Changes to a minibinder against a DUF192 domain-containing protein

The target was a DUF192 domain-containing protein from unclassified Spirochaetota.

Target sequence: MESSKKILFTALFFLFFNACNAEPVKQKCPLYIISEGGAGVTVNAEIADTPELREKGLMYRKSLNESDGMLFVFEKEIFLNFWMKNTLIPLDIAYIDKNGIINEIYTMKPLDVSIIYNSIKPAMYALEVNSGWFSRHKIKTGSKIEFNGCISKQNSLIER

Starting binder sequence: LLPVELVIEVGKMIEEIVKVLSKYLDKKEIEDKLKKMLEAIDAGDPEALQIKIFKILNMFNEAWVNADPDDKDEIRKVRDQFVVLAKKLLASV

Predicted complex (target, then binder):
């Protein structure tokens, strides 16, 4: 009876561990955003700083906690283009310049692949949060993000 | 399928894209990606079309990042015109 419980527990752990091998461990980092009135708010962001993480984004997620988000990190300031392919959650996106200034905010419709959510200005970062989150926290264009060491110093050999 | 006016706009835009991007990118690569966009338009598949549009927008970014300062505004202007057209195309398929 005791050995039967050990075998089942070991087998379940092995199967569960193998089923999770395809997914990297996701880490969250607190971003501090200063509102127009000078008050601060924290968003706990997953960091998407590789092509693979950026391409996946928040696809297939069924929910996002109110204070959670995803920060997309690019190697250079470029014109960013986003879509909502396989993205089930209503999201807002902020386009952020190299100085941490939010220049643009858009609401994005779930699953609609016929819409391009493009930046008008060059951006180095994008922040995705639950739809309406920026408005609820009185964050608008011109607000500054403090990254709190969430962005690694770049020693990349990847050009562009 | 597409209105004649929109077909004419696509033809003019293709010429302008090749003109401004060929200074900084391989012309054969530019023409290949534009051909694939035309194939996606003909297929009438908005997801396939958006994938091809994003590949062209990536070419604009590659050219823009590497461009001489005097050329950056022209590349940006043509990119902005392409985005307007791309949104019309997605609405039409």

Nothing here rests on a binding measurement; every structure and every effect is a computed prediction.

1. R79F, in helix 4 of the binder, was predicted to be very damaging relative to the starting design, which remained the parent. The arginine had rested against target F79, and the new phenylalanine did too, while binder Q50 gained a hydrogen bond to the backbone of target V113. These contacts did not explain the loss, though a rigid ring may have suited the site less well than a flexible chain.

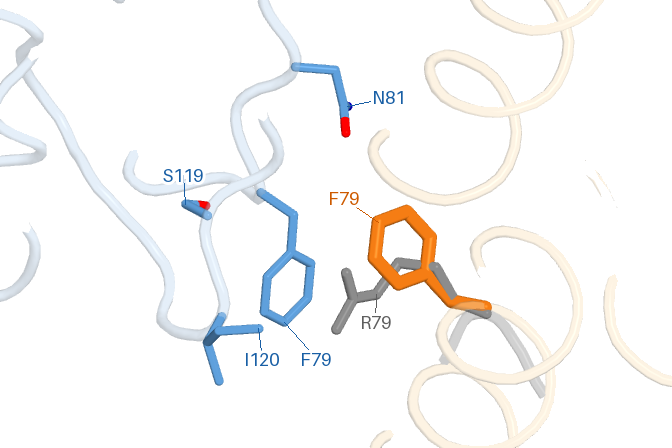
Binder change R79F, with the old side chain in gray, the new one in orange and target F79, N81, S119 and I120 in blue. Here and below, any dashes link polar atoms that lie close in one sampled model; the text follows the consensus of the predictions, so the two can differ.

2. With F54L, N61A, E62Q and R79K, the design was predicted to bind far worse, and it could not be placed reliably on the target. In the parent's helix 3, F54 had lain against target N81, F82, W83 and I116, N61 had hydrogen-bonded to the backbone of target F79, and E62 had formed a salt bridge with target R160. Ring, amide and charge went together, so none could be blamed alone.

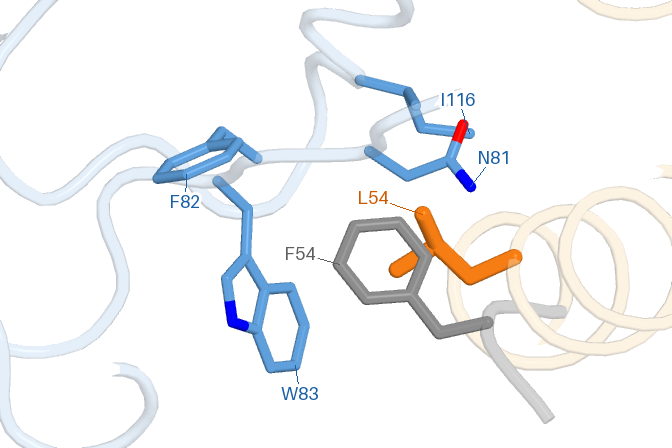
Binder change F54L beside target N81, F82, W83 and I116.

3. L57F, R76Q, Q81K and V83I were together predicted to be advantageous, and this design became the parent. Binder L57 had touched only target N81, whereas the larger F57 also reached I116 and N118. On helix 4, Q76 stayed against target F79 and added a hydrogen bond to the I120 backbone, I83 settled against target N118, which valine had only grazed, and position 81 still made no lasting contact. Elsewhere, binder I53 met target I116, and binder Q50 and R79 gained hydrogen bonds to the target's V113 backbone and N81 respectively, while binder K87 lost its bond to N118. Fuller packing around target I116 and N118 plausibly helped, but no change was isolated.

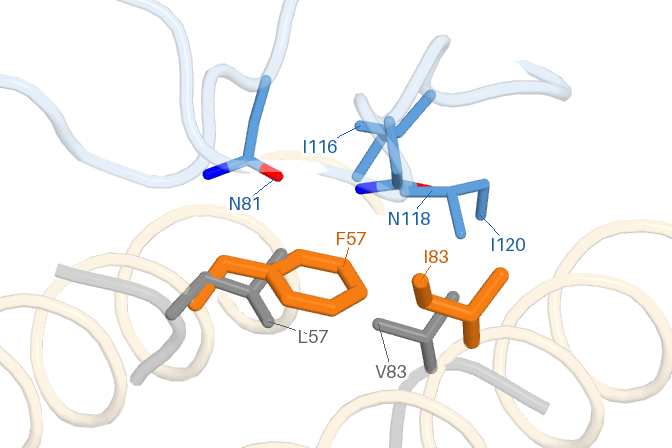
Binder changes L57F and V83I with target N81, I116, N118 and I120.

4. The combination of F54A, Q76L, R79D and L90F was predicted to be severely damaging. No dependable complex emerged, so only the parent's contacts offered clues. Alanine removed the binder's ring from target W83 and its neighbours, leucine lacked the amide that could bond to the target I120 backbone, and aspartate put a short acid where arginine had reached target N81 and S119.

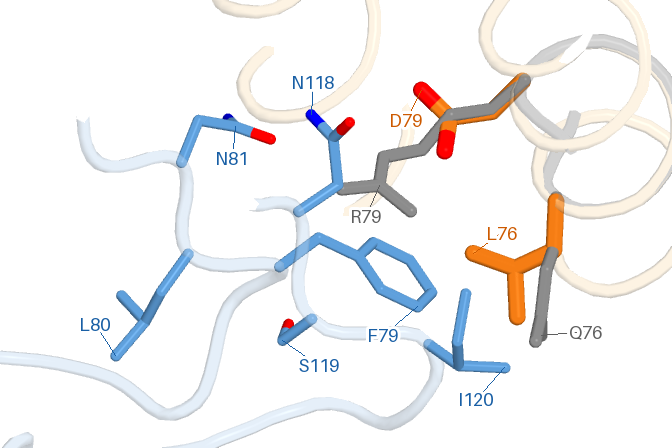
Binder changes R79D and Q76L, laid onto the parent's pose, near target F79, N81, S119 and I120.

5. A design carrying Q50R, F57M, N61I and L90V was predicted to bind much worse, and its position on the target was uncertain. In the parent, Q50 and L90 had lain along the target loop from V113 to I116. Arginine may have crowded that loop, and valine may have fallen short of it. The binder also gave up its ring at 57 and its hydrogen-bonding amide at 61.

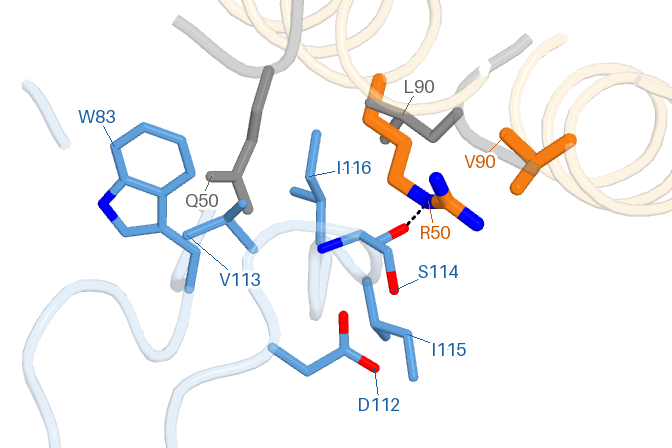
Binder changes Q50R and L90V with target W83 and the stretch from D112 to I116.

6. E47S, in helix 3, was predicted to be tolerated, with no clear gain, and was not carried forward. The glutamate had formed a salt bridge with target K85, while the serine merely brushed target V113. The charge pair therefore seemed to contribute little, as often happens where water competes for both partners.

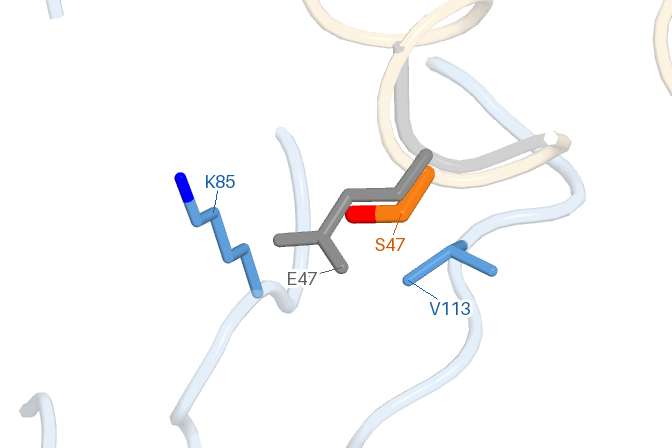
Binder change E47S near target K85 and V113.

7. F54Y, F57A, N61D and L90M were predicted to be highly damaging as a set, leaving no trustworthy binding geometry. Alanine removed the binder ring that had spanned target N81, I116 and N118, and tyrosine added a hydroxyl to the well-surrounded position 54. Aspartate at 61, unlike asparagine, could not donate a side-chain hydrogen bond, which may have mattered at the backbone of target F79.

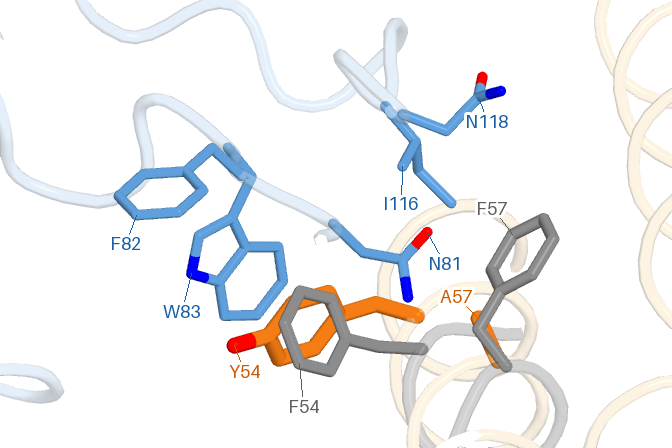
Binder changes F54Y and F57A among target N81, F82, W83, I116 and N118.

8. With F54Y, N61D, V65L and L90K, the binder was predicted to bind far worse, again without a reliable placement. Keeping binder F57 was thus not enough. The changes shared with design 7, F54Y and N61D, came under suspicion, but this design also enlarged the residue facing target K76 and put a charge where leucine had met target S114 and I115.

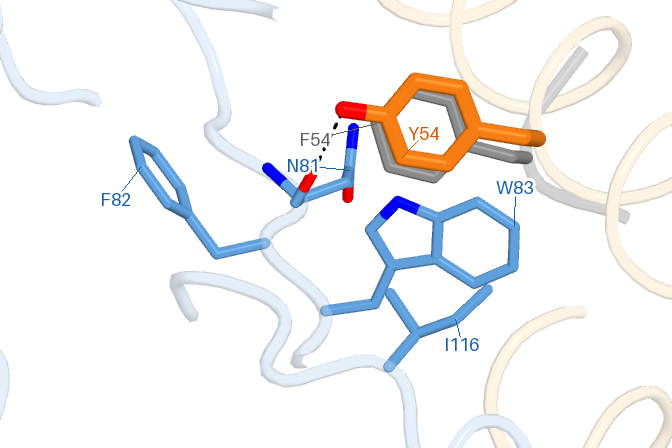
Binder change F54Y with target N81, F82, W83 and I116.

9. Introducing I51Y, F54Q, I83K and L90F was predicted to be strongly damaging, and the complex was too uncertain to read. Binder I51 and F54 had shared the indole of target W83, so a bulkier residue at one and a polar residue at the other may have spoiled that hydrophobic patch. Lysine facing target N118, or a ring beside target S114, could also have contributed.

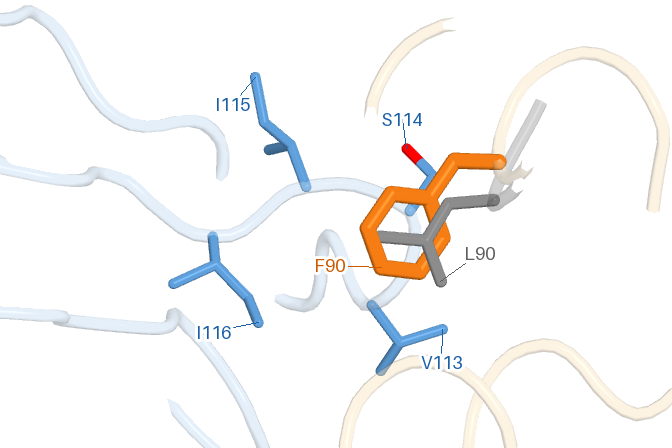
Binder change L90F beside target V113, S114, I115 and I116.

10. The single change R79S was predicted to be damaging. The binder's arginine had lain on target F79 and hydrogen-bonded to target N81 and the S119 backbone, whereas serine made no persistent contact. Binder Q50 and I53 also slipped off target I116, and new contacts from binder E47 and K87 did not compensate. Serine was probably too short to reach across the interface.

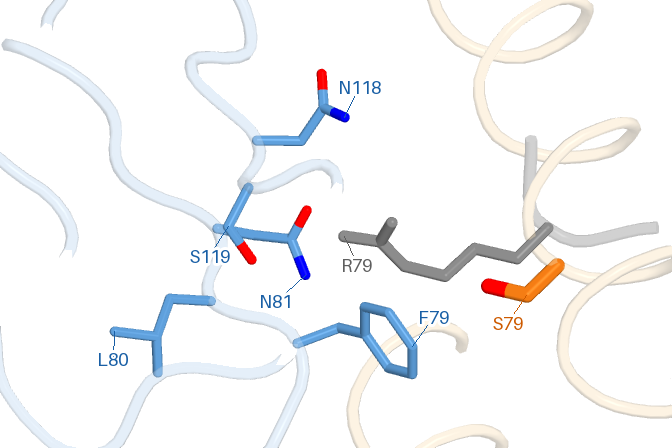
Binder change R79S with target F79, L80, N81, N118 and S119.

11. Q50A, in helix 3, was predicted to be advantageous and was carried into the new parent. The glutamine had touched target W83, V113 and I116 and hydrogen-bonded to the backbone of V113 and I115; alanine kept only W83. Binder E47 now lay against target W83, K85 and V113, although binder L90 lost target I115. Perhaps the glutamine's bonds had not repaid the cost of ordering and desolvating it, and a small, helix-favoring residue let this end of the helix seat better.

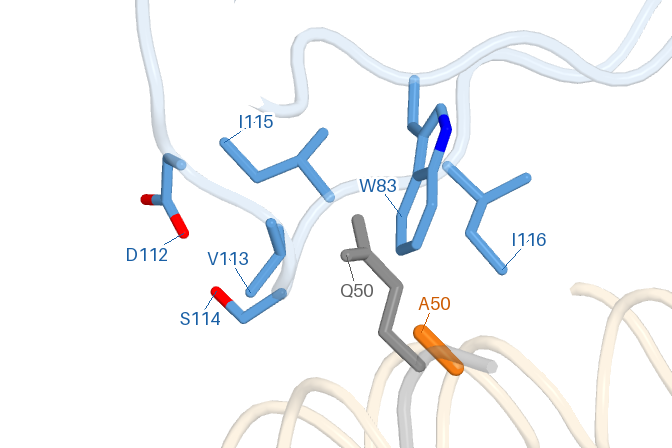
Binder change Q50A with target W83, V113, I115 and I116.

12. R79I was predicted to be tolerated, about level with the parent, which was kept. Isoleucine held on to target F79 but lost the hydrogen bonds to target N81 and S119, and binder F57 drew away from target I116 and N118. Those bonds thus appeared dispensable here. Set beside serine and phenylalanine, each tried in an earlier parent, the result suggested a preference for an aliphatic chain large enough to reach the target's ring.

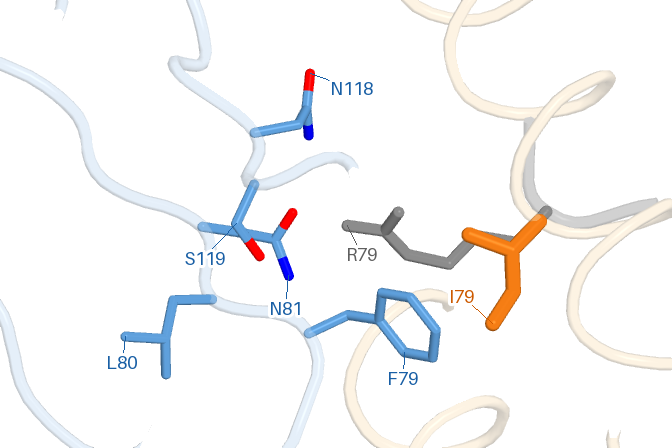
Binder change R79I near target F79, L80, N81, N118 and S119.

13. I53T was predicted to be essentially neutral and was not adopted. At this helix 3 position, threonine touched target I116 just as isoleucine had. Both are branched at the beta carbon, and that shared shape may have sufficed despite the added hydroxyl.

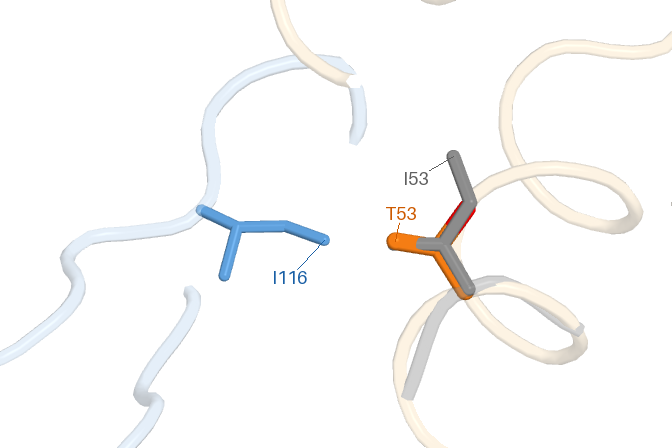
Binder change I53T beside target I116.

14. The design with P46Y, E47F, R79Y and I83Q was predicted to bind much worse. Binder Y46 lay against target V113 and S114, which proline had scarcely reached, while F47 lost target W83 and the salt bridge to K85. Binder Y79 kept target F79 and the bond to N81 but not that to S119, and Q83 still met target N118. So much contact survived that the size of the loss was not explained, although the ring at binder position 79 recalled design 1.

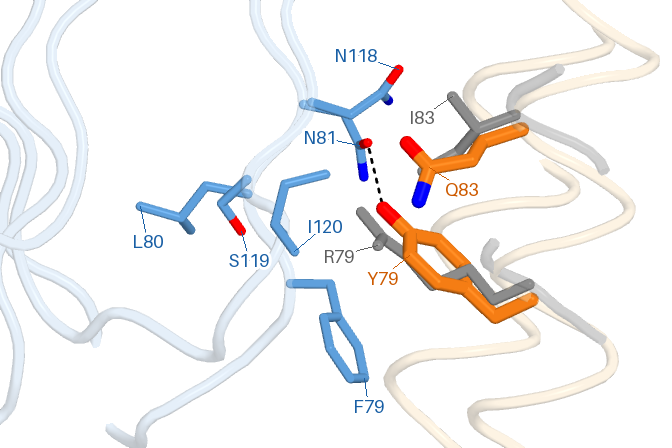
Binder changes R79Y and I83Q with target F79, N81, N118 and S119.

15. F54L, F57Y, Q76M and R79K were jointly predicted to be damaging. Binder L54 retained target N81, W83 and I116 but no longer reached F82, while Y57 kept the phenylalanine's partners. Binder M76 and K79 stayed on target F79 without the hydrogen bonds to I120, N81 and S119. Thinner packing at 54 or the lost polar contacts could have been responsible, though design 12 argued against the bonds from position 79 alone.

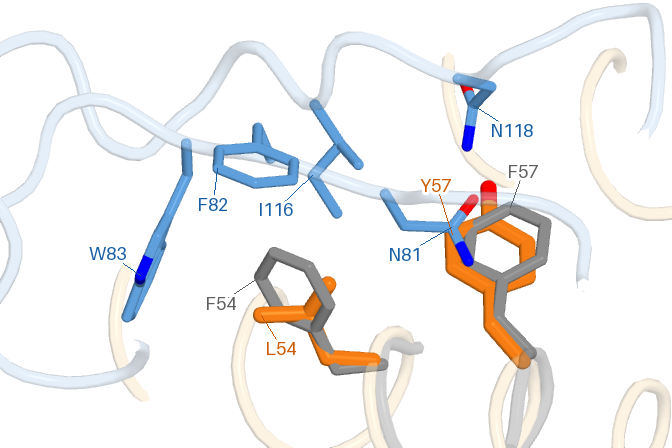
Binder changes F54L and F57Y among target N81, F82, W83, I116 and N118.

16. Combining A50D, W64F, V65R and R79D was predicted to be very damaging, and no credible arrangement of the partners was found. Aspartates replaced binder residues that had rested on target W83 and F79, a poor chemical match for aromatic faces. Arginine at 65 may have repelled target K76, and phenylalanine offered less surface than the tryptophan that had spanned target F79 and P122. These effects could not be separated.

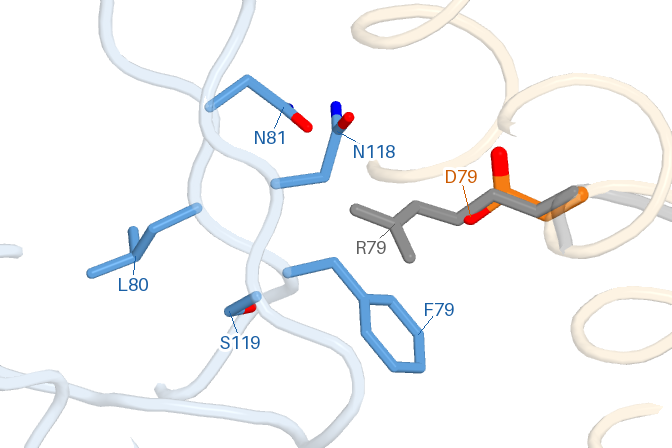
Binder change R79D, laid onto the parent's pose, with target F79, N81, N118 and S119.

17. With L1G, A48L, Q76R and R79Y, the design was predicted to bind worse. Binder positions 1 and 48 had no stable hold on the target before or after. Binder R76 and Y79 preserved the packing on target F79 and the hydrogen bonds to I120, N81 and S119. The only contact lost was between binder F54 and target F82, as also happened in design 15, which hinted at a shift in seating but did not establish a cause.

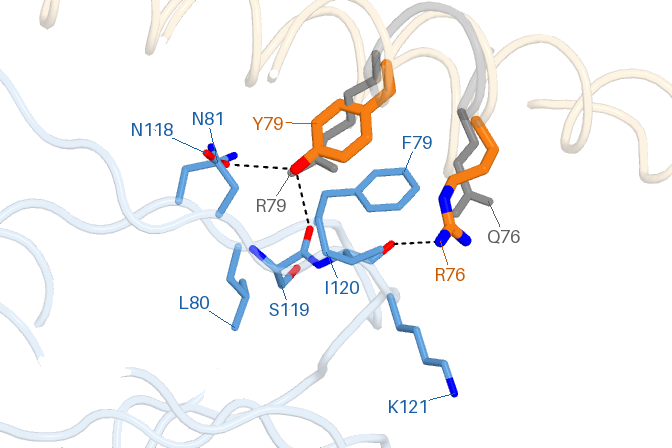
Binder changes R79Y and Q76R near target F79, N81, S119 and I120.

The best overall was design 11, which carried Q50A, L57F, R76Q, Q81K and V83I. It was predicted to bind far better than the starting design, with a confidently modelled interface.

Final binder sequence: LLPVELVIEVGKMIEEIVKVLSKYLDKKEIEDKLKKMLEAIDAGDPEALAIKIFKIFNMFNEAWVNADPDDKDEIQKVRDKFIVLAKKLLASV

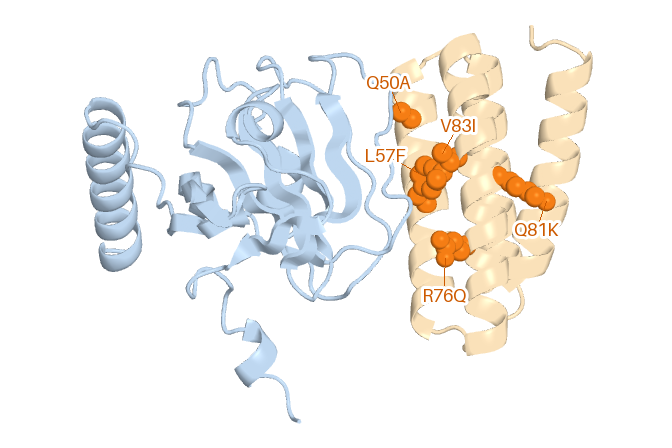
The whole final complex, with the target in pale blue, the binder in pale orange and side chains that differ from the start as orange spheres.

The predictions favored a binder that laid helices 3 and 4 across the target's loops around a hydrophobic centre. There, binder F54 covered target N81, F82, W83 and I116, flanked by I51 on W83 and by F57 and I83 toward N118. Around target F79, the favored design used W64 for packing and the amides N61 and Q76 for hydrogen bonds to the target backbone. Every design that replaced binder F54, N61 or L90 was predicted to bind worse, but always with other changes present, so their individual importance remained an inference.

Single changes gave firmer guidance. The predictions favored alanine over glutamine at binder position 50, beside target W83, and arginine or isoleucine at binder position 79, while tolerating serine at 47 and threonine at 53. They argued against serine or phenylalanine at 79 and, less directly, against charged residues at 50, an acid at 79 and removing the rings at 54 and 57.